The target is 2-dehydro-3-deoxy-phosphogluconate aldolase from Betaproteobacteria.

Target sequence: MDLNTTLRTLGYVPVIEIDDANNALPLVEALIAGGIGCIEITLRTDAALAAIKTISKSGLPMTVGVGTLTRADQVPLCVDAGAQFAVSPGFTEALGKACQSALLPLLPGAVTPSEVLTALDAGFNTLKFFPASLHGGVAWLKAIYGPIPQATFCPTGGVQEDDIAAYLGCANVAAFGSSAVAPRALISSQNWDEITARATRMMSRVRAARPL

Starting minibinder sequence: MSEKSKRWIKRLEKKKKYFTDEAFNRHIEYLKKRERETGNMDAVYPIVVSIDFLASENKKRMQ

The predicted pose of the binder on its target:
């Protein structure tokens, strides 16, 4: 099962900022208990790579990706940590080539038709749409589907609860991302029961919009 | 264990060669544990999807 099909089946990817790698395993267990199969851990914190490494070596059935990948020289560090995919807010040819050479699946960012076409020409057809709400949200995704139907998106940024069904109803959306299930503060306070409850409620909404 | 879970495990067994024996056994035991704890196939299927993706990525890196 490739990354696009995996994301379409799962429907939702928590975006995680984690400050303490010791929280990685209890976090992942709480998320799995809520029905989450895939996460994105951002490089915005110093603990990110250690957390990814802990999860990838745990034997827990969680697909862990790295987020906020912006430079080609970060790619070997992400691979060594055991990241199974990468997400970038943007795209450069150097980043794309580094991920391809490392056999690391990449979701590059694109918010304009030229950026989308550039990513497609480089061989990337599943893209991050970030920040989604600021760039037109569902309306933008519907508009781009007409001229560029071969591009698939993962909207992230400002996705509100009321918009989830509309995003997941778009033919060109694989999954959406947010921090709503496991915000940094709940992770830092080790509130695992609340994270599981939020994940359960989120996945109920996802299944309502995309029945299995 | 449900018939659906037995079928899923049987399909995943065909991909065992893309894991160490230890890693594969941990994945399957986690899947069985989640079914026992929840009785809910919607809570189990994301585990199946994740294992299947991991197998596909491991296969690429072995070749």
């Amino acid at each position: 099962m490739d990354l696009n099909t995996t994301l379409r089946t799962l429907g939702y990817v928590p975006v995680i900022e984690i400050d303490d790698a010791n929280n990685a395993l209890p976090l992942v267990e709480a998320l799995i208990a809520g029905g989450i199969g895939c996460i994105e851990i951002t490089l915005r914190t110093d603990a990110a790579l250690a957390a990814i490494k802990t999860i990838s070596k745990s034997g827990l059935p969680m697909t862990v990706g790295v987020g906020t990948l912006t430079r080609a020289d970060q790619v070997p560090l992400c691979v060594d940590a055991g990241a199974q995919f990468a997400v970038s807010p943007g795209f450069t040819e150097a980043l794309g080539k580094a991920c391809q050479s490392a056999l690391l699946p990449l979701l590059p960012g694109a918010v304009t038709p030229s950026e989308v076409l550039t990513a497609l020409d480089a061989g990337f057809n599943t893209l991050k749409f970030f920040p989604a709400s600021l760039h037109g949200g569902v309306a933008w995704l519907k508009a781009i589907y007409g001229p560029i139907p071969q591009a698939t998106f993962c909207p992230t940024g400002g996705v509100q609860e009321d918009d989830i069904a509309a995003y997941l109803g778009c033919a060109n959306v694989a999954a959406f991302g947010s921090s709503a299930v496991a915000p940094r503060a709940l992770i830092s306070s080790q509130n695992w029961d609340e994270i599981t409850a939020r994940a359960t409620r989120m996945m109920s909404r996802v299944r309502a919009a995309r029945p299995l | 264990m449900s018939e659906k879970s037995k079928r899923w495990i049987k399909r995943l067994e065909k991909k065992k060669k893309y894991f160490t024996d230890e890693a594969f056994n941990r994945h399957i035991e986690y899947l069985k544990k989640r079914e026992r704890e929840t009785g809910n196939m919607d809570a189990v299927y994301p585990i199946v999807v994740s294992i299947d993706f991991l197998a596909s990525e491991n296969k690429k890196r072995m070749q």

All structures and outcomes here are computed, so statements about binding describe predicted interface quality and have not been tested by experiment.

## Design 1: positions 51 and 54

Mutating the starting binder's isoleucine 51 to threonine and leucine 54 to lysine is predicted to weaken binding greatly. Originally, Ile51 rests on target Pro61 and Leu54 on target Gln84. The variant cannot be placed reliably, perhaps because polar groups suit this patch poorly. The starting sequence remains the template, the best design so far.

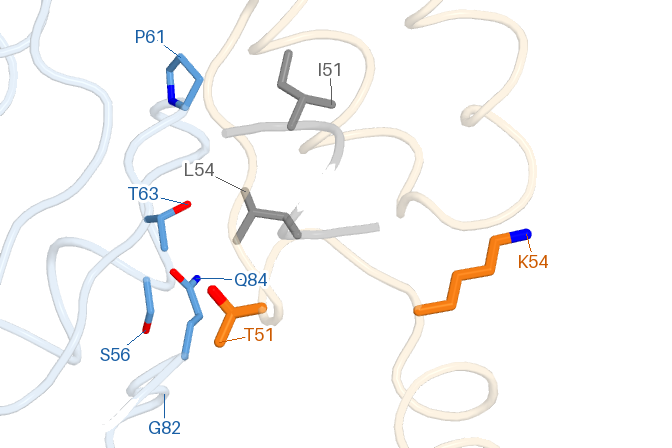
Isoleucine 51 to threonine and leucine 54 to lysine, overlaid on the template's pose near target Pro61 and Gln84, with old side chains gray, new ones orange and target residues blue. Throughout, dashed lines are the polar contacts of just the one model drawn; the text follows the consensus of the predictions, so the two can differ.

## Design 2: positions 30 and 60

With tyrosine 30 to leucine and lysine 60 to leucine, the binder ranks worse. The template's Tyr30 covers target Ile32, Leu60 and Pro61, while its Lys60 only grazes target Leu103. No dependable pose emerges to show which mutation is responsible.

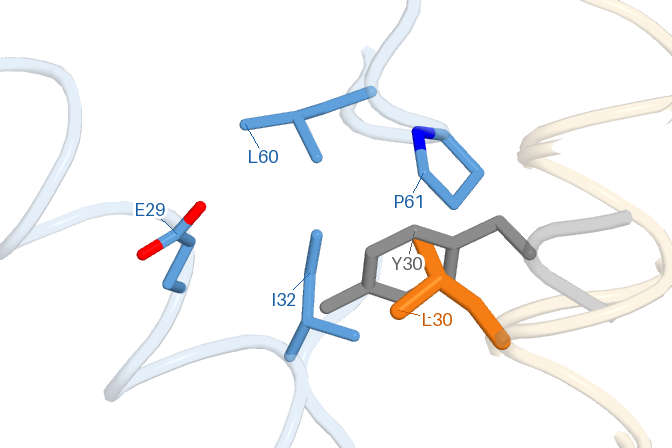
Tyrosine 30 to leucine, beside target Ile32, Leu60 and Pro61.

## Design 3: positions 53 and 57

Changing phenylalanine 53 to isoleucine and glutamate 57 to valine is expected to reduce affinity. Binder Phe53 spans target Asp2, Leu3, Thr6 and Thr63, and Glu57 meets target Pro105. Isoleucine may fill the ring's space poorly, but the variant's placement is too uncertain to tell.

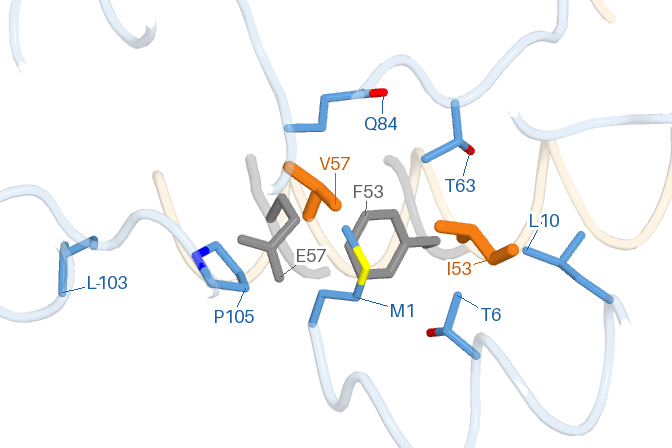
Phenylalanine 53 to isoleucine and glutamate 57 to valine, near target Thr6, Thr63 and Pro105.

## Design 4: positions 54 and 57

Leucine 54 to methionine, paired with glutamate 57 to valine, is predicted to strengthen binding greatly. Met54 keeps leucine's contact with target Gln84 and also reaches Pro61, whereas Val57 only skims the target around Pro105. Binder Ser50 gains a backbone hydrogen bond to target Thr63, and Phe53 now meets target Gln84.

Flexible, unbranched methionine plausibly fits better between these target loops, although neither mutation is tested alone. Valine's presence here also suggests that Ile53 is the liability in design 3. Both mutations enter the template.

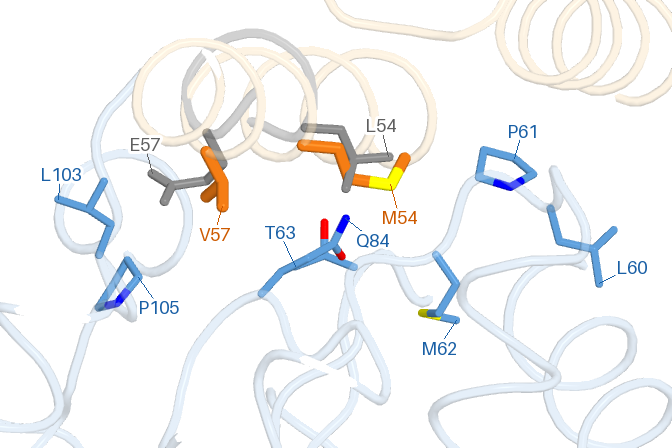
Leucine 54 to methionine and glutamate 57 to valine, with target Pro61, Gln84 and Pro105.

## Design 5: positions 53 and 57

The design carrying phenylalanine 53 to methionine and valine 57 to histidine ranks far worse. Met53 retains target Leu3, Thr6 and Thr63 but loses Asp2 and Gln84. His57 settles against target Gln84, which binder Met54 no longer reaches. Loss of the broad phenyl ring, competition from histidine, or both could be responsible.

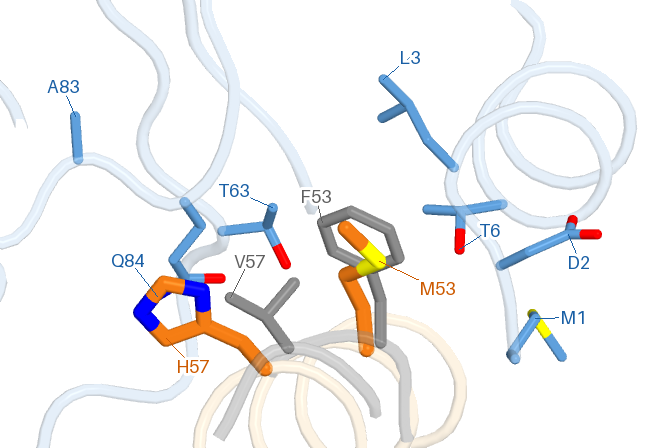
Phenylalanine 53 to methionine and valine 57 to histidine, near target Leu3, Thr63 and Gln84.

## Design 6: positions 26 and 27

Combining arginine 26 to tyrosine with histidine 27 to phenylalanine underperforms in silico. The original residues hydrogen-bond to the target backbone at Ser58 and Gly59, respectively, whereas both new rings lie against target Leu60 and Pro61. Nonpolar contact seems a poor exchange here, and binder Tyr30, Pro46 and Val49 also lose contacts.

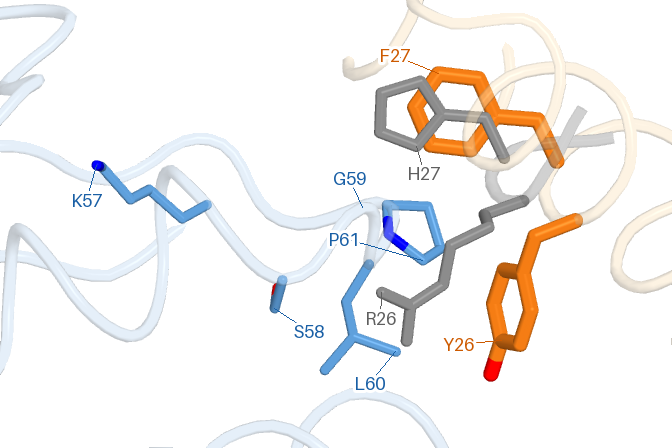
Arginine 26 to tyrosine and histidine 27 to phenylalanine, along target Ser58 to Pro61.

## Design 7: position 61

Arginine 61 to leucine is predicted to weaken binding. Leucine preserves the contact with target Leu103, but its side chain cannot donate arginine's hydrogen bonds to the backbone of target Ala83 and Leu103. It apparently offers nothing to offset that loss.

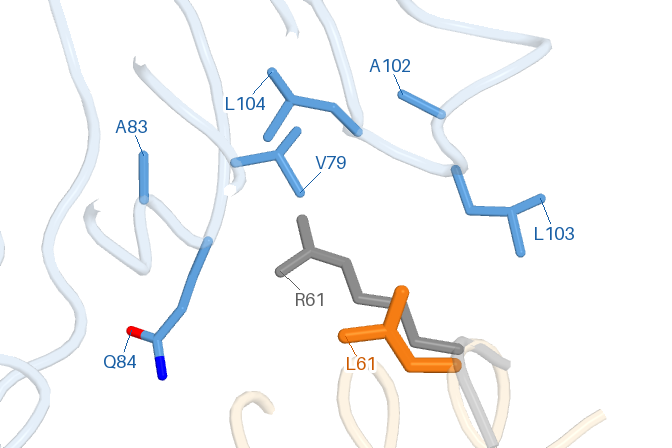
Arginine 61 to leucine, near target Ala83 and Leu103.

## Design 8: position 46

Proline 46 to asparagine is expected to enhance affinity. Proline simply rests against target Gly35, while asparagine hydrogen-bonds to that residue's backbone and reaches target Leu10. Giving the loop backbone a polar partner probably outweighs the lost contact between binder Tyr45 and target Leu212. Asn46 is carried forward.

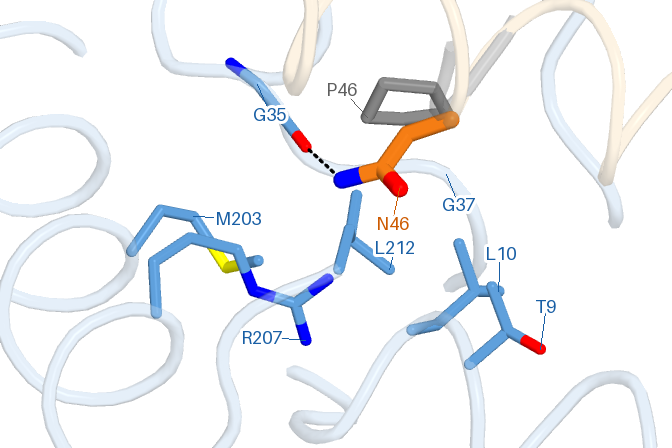
Proline 46 to asparagine, beside target Leu10 and Gly35.

## Design 9: positions 47 and 60

Isoleucine 47 to phenylalanine, together with lysine 60 to isoleucine, ranks far worse. Phe47 keeps target Ile32 and Pro61 and adds Gly35 and Gly37, while Ile60 sits more closely against target Leu103. Binder Arg34 loses target Ile32. The contacts, mostly gains, do not explain the drop, although the ring may crowd the loop.

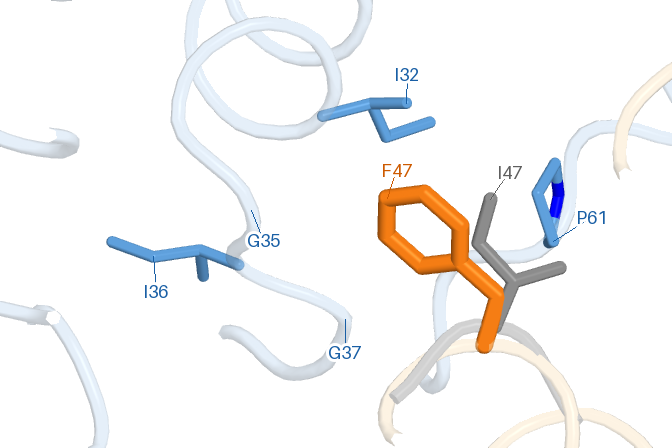
Isoleucine 47 to phenylalanine, among target Ile32, Gly35, Gly37 and Pro61.

## Design 10: positions 27 and 49

Mutating histidine 27 to proline and valine 49 to tyrosine is expected to reduce affinity sharply. Pro27 forfeits histidine's hydrogen bond to target Gly59 and may distort its own helix. Tyr49 retains target Met1 and Thr9 but loses valine's contacts with Thr6 and Leu10, suggesting that it is too large to nestle against this target helix. Either mutation could dominate.

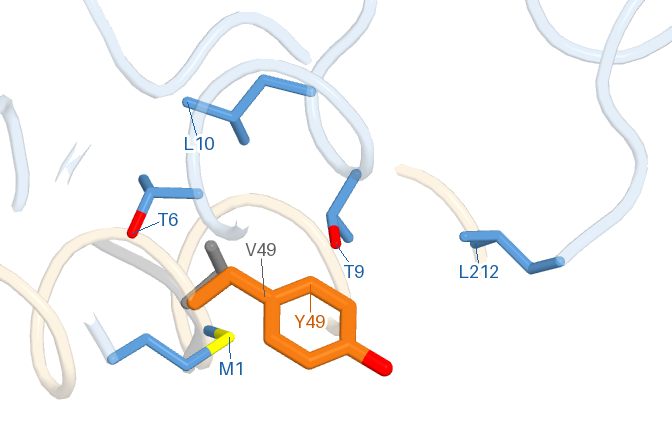
Valine 49 to tyrosine, facing target Met1, Thr6, Thr9 and Leu10.

## Design 11: positions 46 and 53

A binder with asparagine 46 to methionine and phenylalanine 53 to valine underperforms severely in silico. Met46 still touches target Leu10 and Gly35 but lacks the hydrogen bond. Val53 meets target Met1 and Thr63, giving up Asp2, Leu3, Thr6 and Gln84. Both the missing bond and the reduced coverage plausibly contribute.

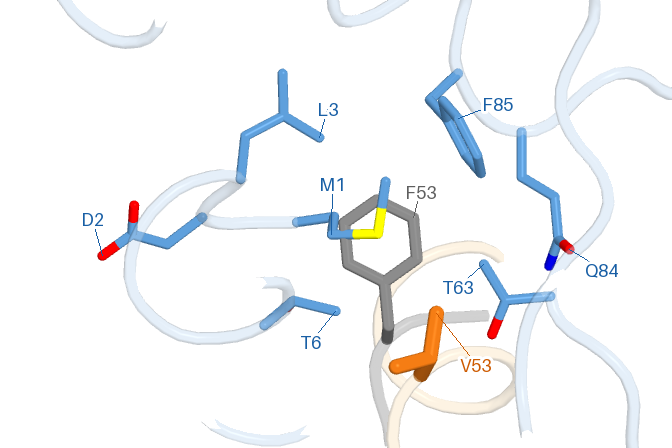
Phenylalanine 53 to valine, near target Met1, Leu3, Thr6 and Thr63.

## Design 12: position 30

Tyrosine 30 to tryptophan leaves predicted binding about the same. The larger ring keeps target Ile32, Leu60 and Pro61 and extends to Glu29, but binder Ile47 loses target Ile32. These effects may cancel, and the template is retained.

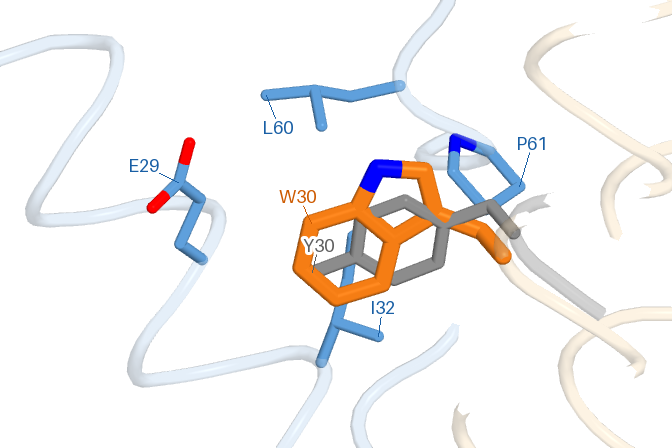
Tyrosine 30 to tryptophan, with target Glu29, Ile32, Leu60 and Pro61.

## Design 13: positions 26 and 60

The pairing of arginine 26 to glutamate and lysine 60 to glutamate ranks about level with the template and is not adopted. Like their predecessors, Glu26 lies against target Gly59 and Glu60 brushes target Leu103. Charge seems to matter little at these positions.

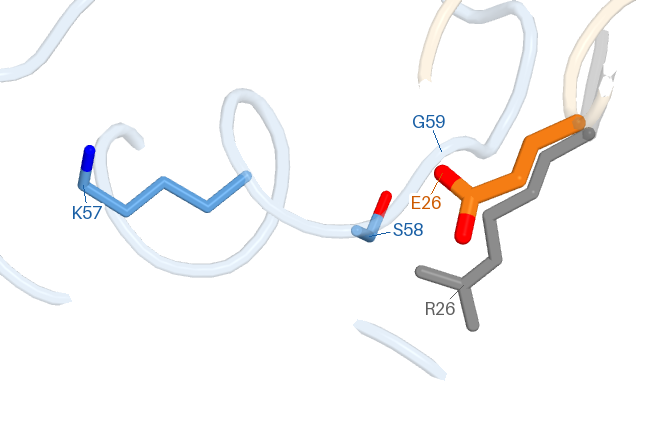
Arginine 26 to glutamate, beside target Ser58 and Gly59.

## Design 14: positions 30 and 34

With tyrosine 30 to valine and arginine 34 to leucine, the design outperforms the template in silico. Val30 retains only target Pro61. Leu34 rests on target Ala33, without arginine's hydrogen bond to that backbone or its contact with target Ile32. Elsewhere, binder His27, Tyr45 and Met54 gain contacts with target Pro61, Leu212 and Thr63, respectively.

Smaller side chains may let the binder settle better overall, though their contributions cannot be separated. This design becomes the template.

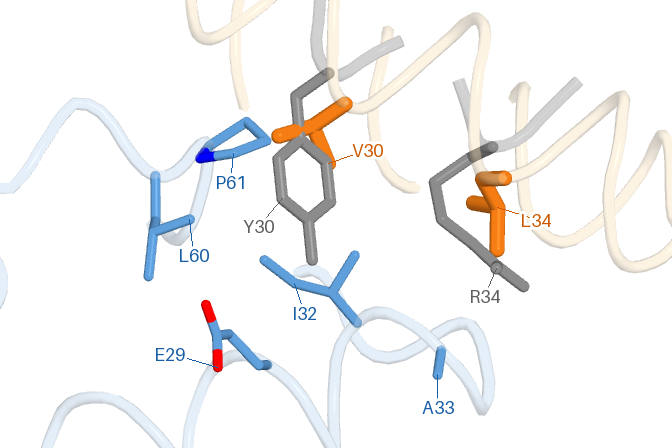
Tyrosine 30 to valine and arginine 34 to leucine, near target Ile32, Ala33 and Pro61.

## Design 15: position 61

Arginine 61 to phenylalanine has little effect on expected affinity. The ring lightly touches target Val79 and Ala102, and the hydrogen bonds to target Ala83 and Leu103 disappear. Binder Ser50 regains a hydrogen bond to the backbone of target Pro61, which might supply compensation that the leucine variant lacks, although their templates differ. Arg61 stays.

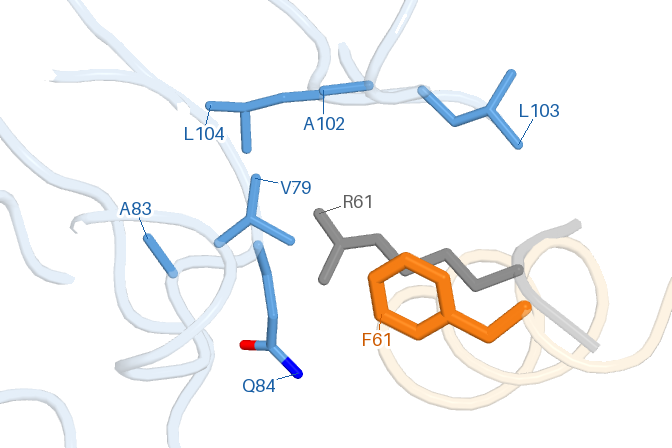
Arginine 61 to phenylalanine, among target Val79, Ala83, Ala102 and Leu103.

## Design 16: position 52

Aspartate 52 to glutamate performs much like the template in silico. The longer side chain trades a hydrogen bond to the backbone of target Met1 for a glancing contact, suggesting that this bond contributes little. The template keeps Asp52.

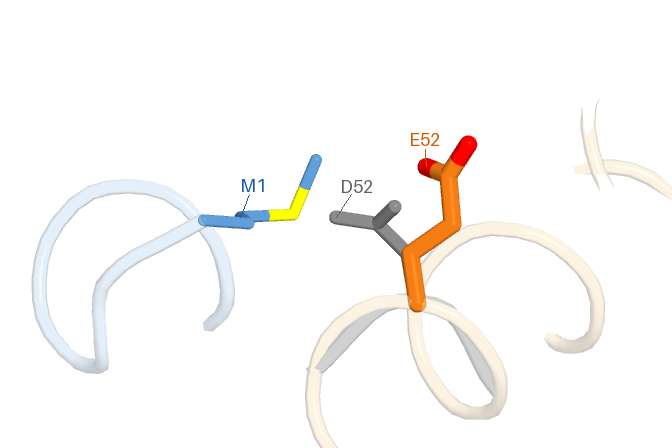
Aspartate 52 to glutamate, next to target Met1.

## Design 17: position 42

Aspartate 42 to glutamate ranks about the same. Either acidic residue lies against target Arg207 and Leu212, so the extra length appears to add nothing, and the mutation is not kept.

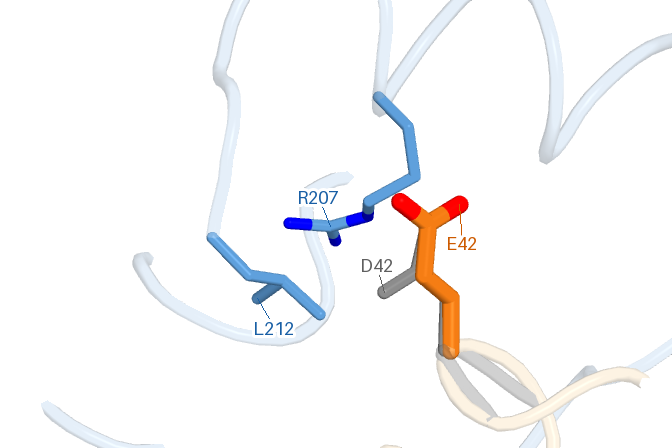
Aspartate 42 to glutamate, beside target Arg207 and Leu212.

## What the predictions favor

Design 14 is the best overall, ranking far better than the start, with a confidently predicted interface. It differs from the start by Val30, Leu34, Asn46, Met54 and Val57.

Final sequence: MSEKSKRWIKRLEKKKKYFTDEAFNRHIEVLKKLERETGNMDAVYNIVVSIDFMASVNKKRMQ

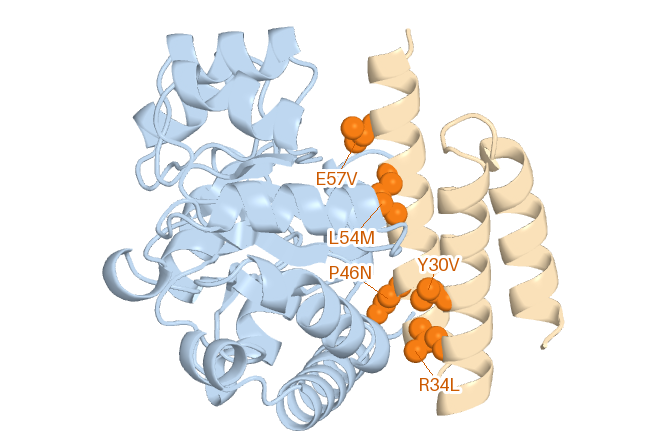
The final complex, with the target pale blue, the binder pale orange and side chains that differ from the start as orange spheres.

The binder's third helix carries most of the modelled interface. There, the predictions favor a phenyl ring at 53, flexible methionine at 54 alongside valine at 57, and compact hydrophobic residues at 47, 49 and 51. Asparagine at 46, which hydrogen-bonds to the target backbone, is the only gain isolated by a single mutation. Binder Ser50, never varied, also bonds to the target backbone. On the second helix, valine at 30 and leucine at 34 are favored together, with His27 retained. Arginine or phenylalanine serves at 61, and positions 26, 42, 52 and 60 tolerate glutamate.

The predictions argue against leucine at 61. Less certainly, because the evidence comes from paired mutations, they also disfavor replacing Phe53, placing aromatic rings at 47 or 49, making 51 and 54 polar, and introducing proline at 27 or an aromatic pair at 26 and 27.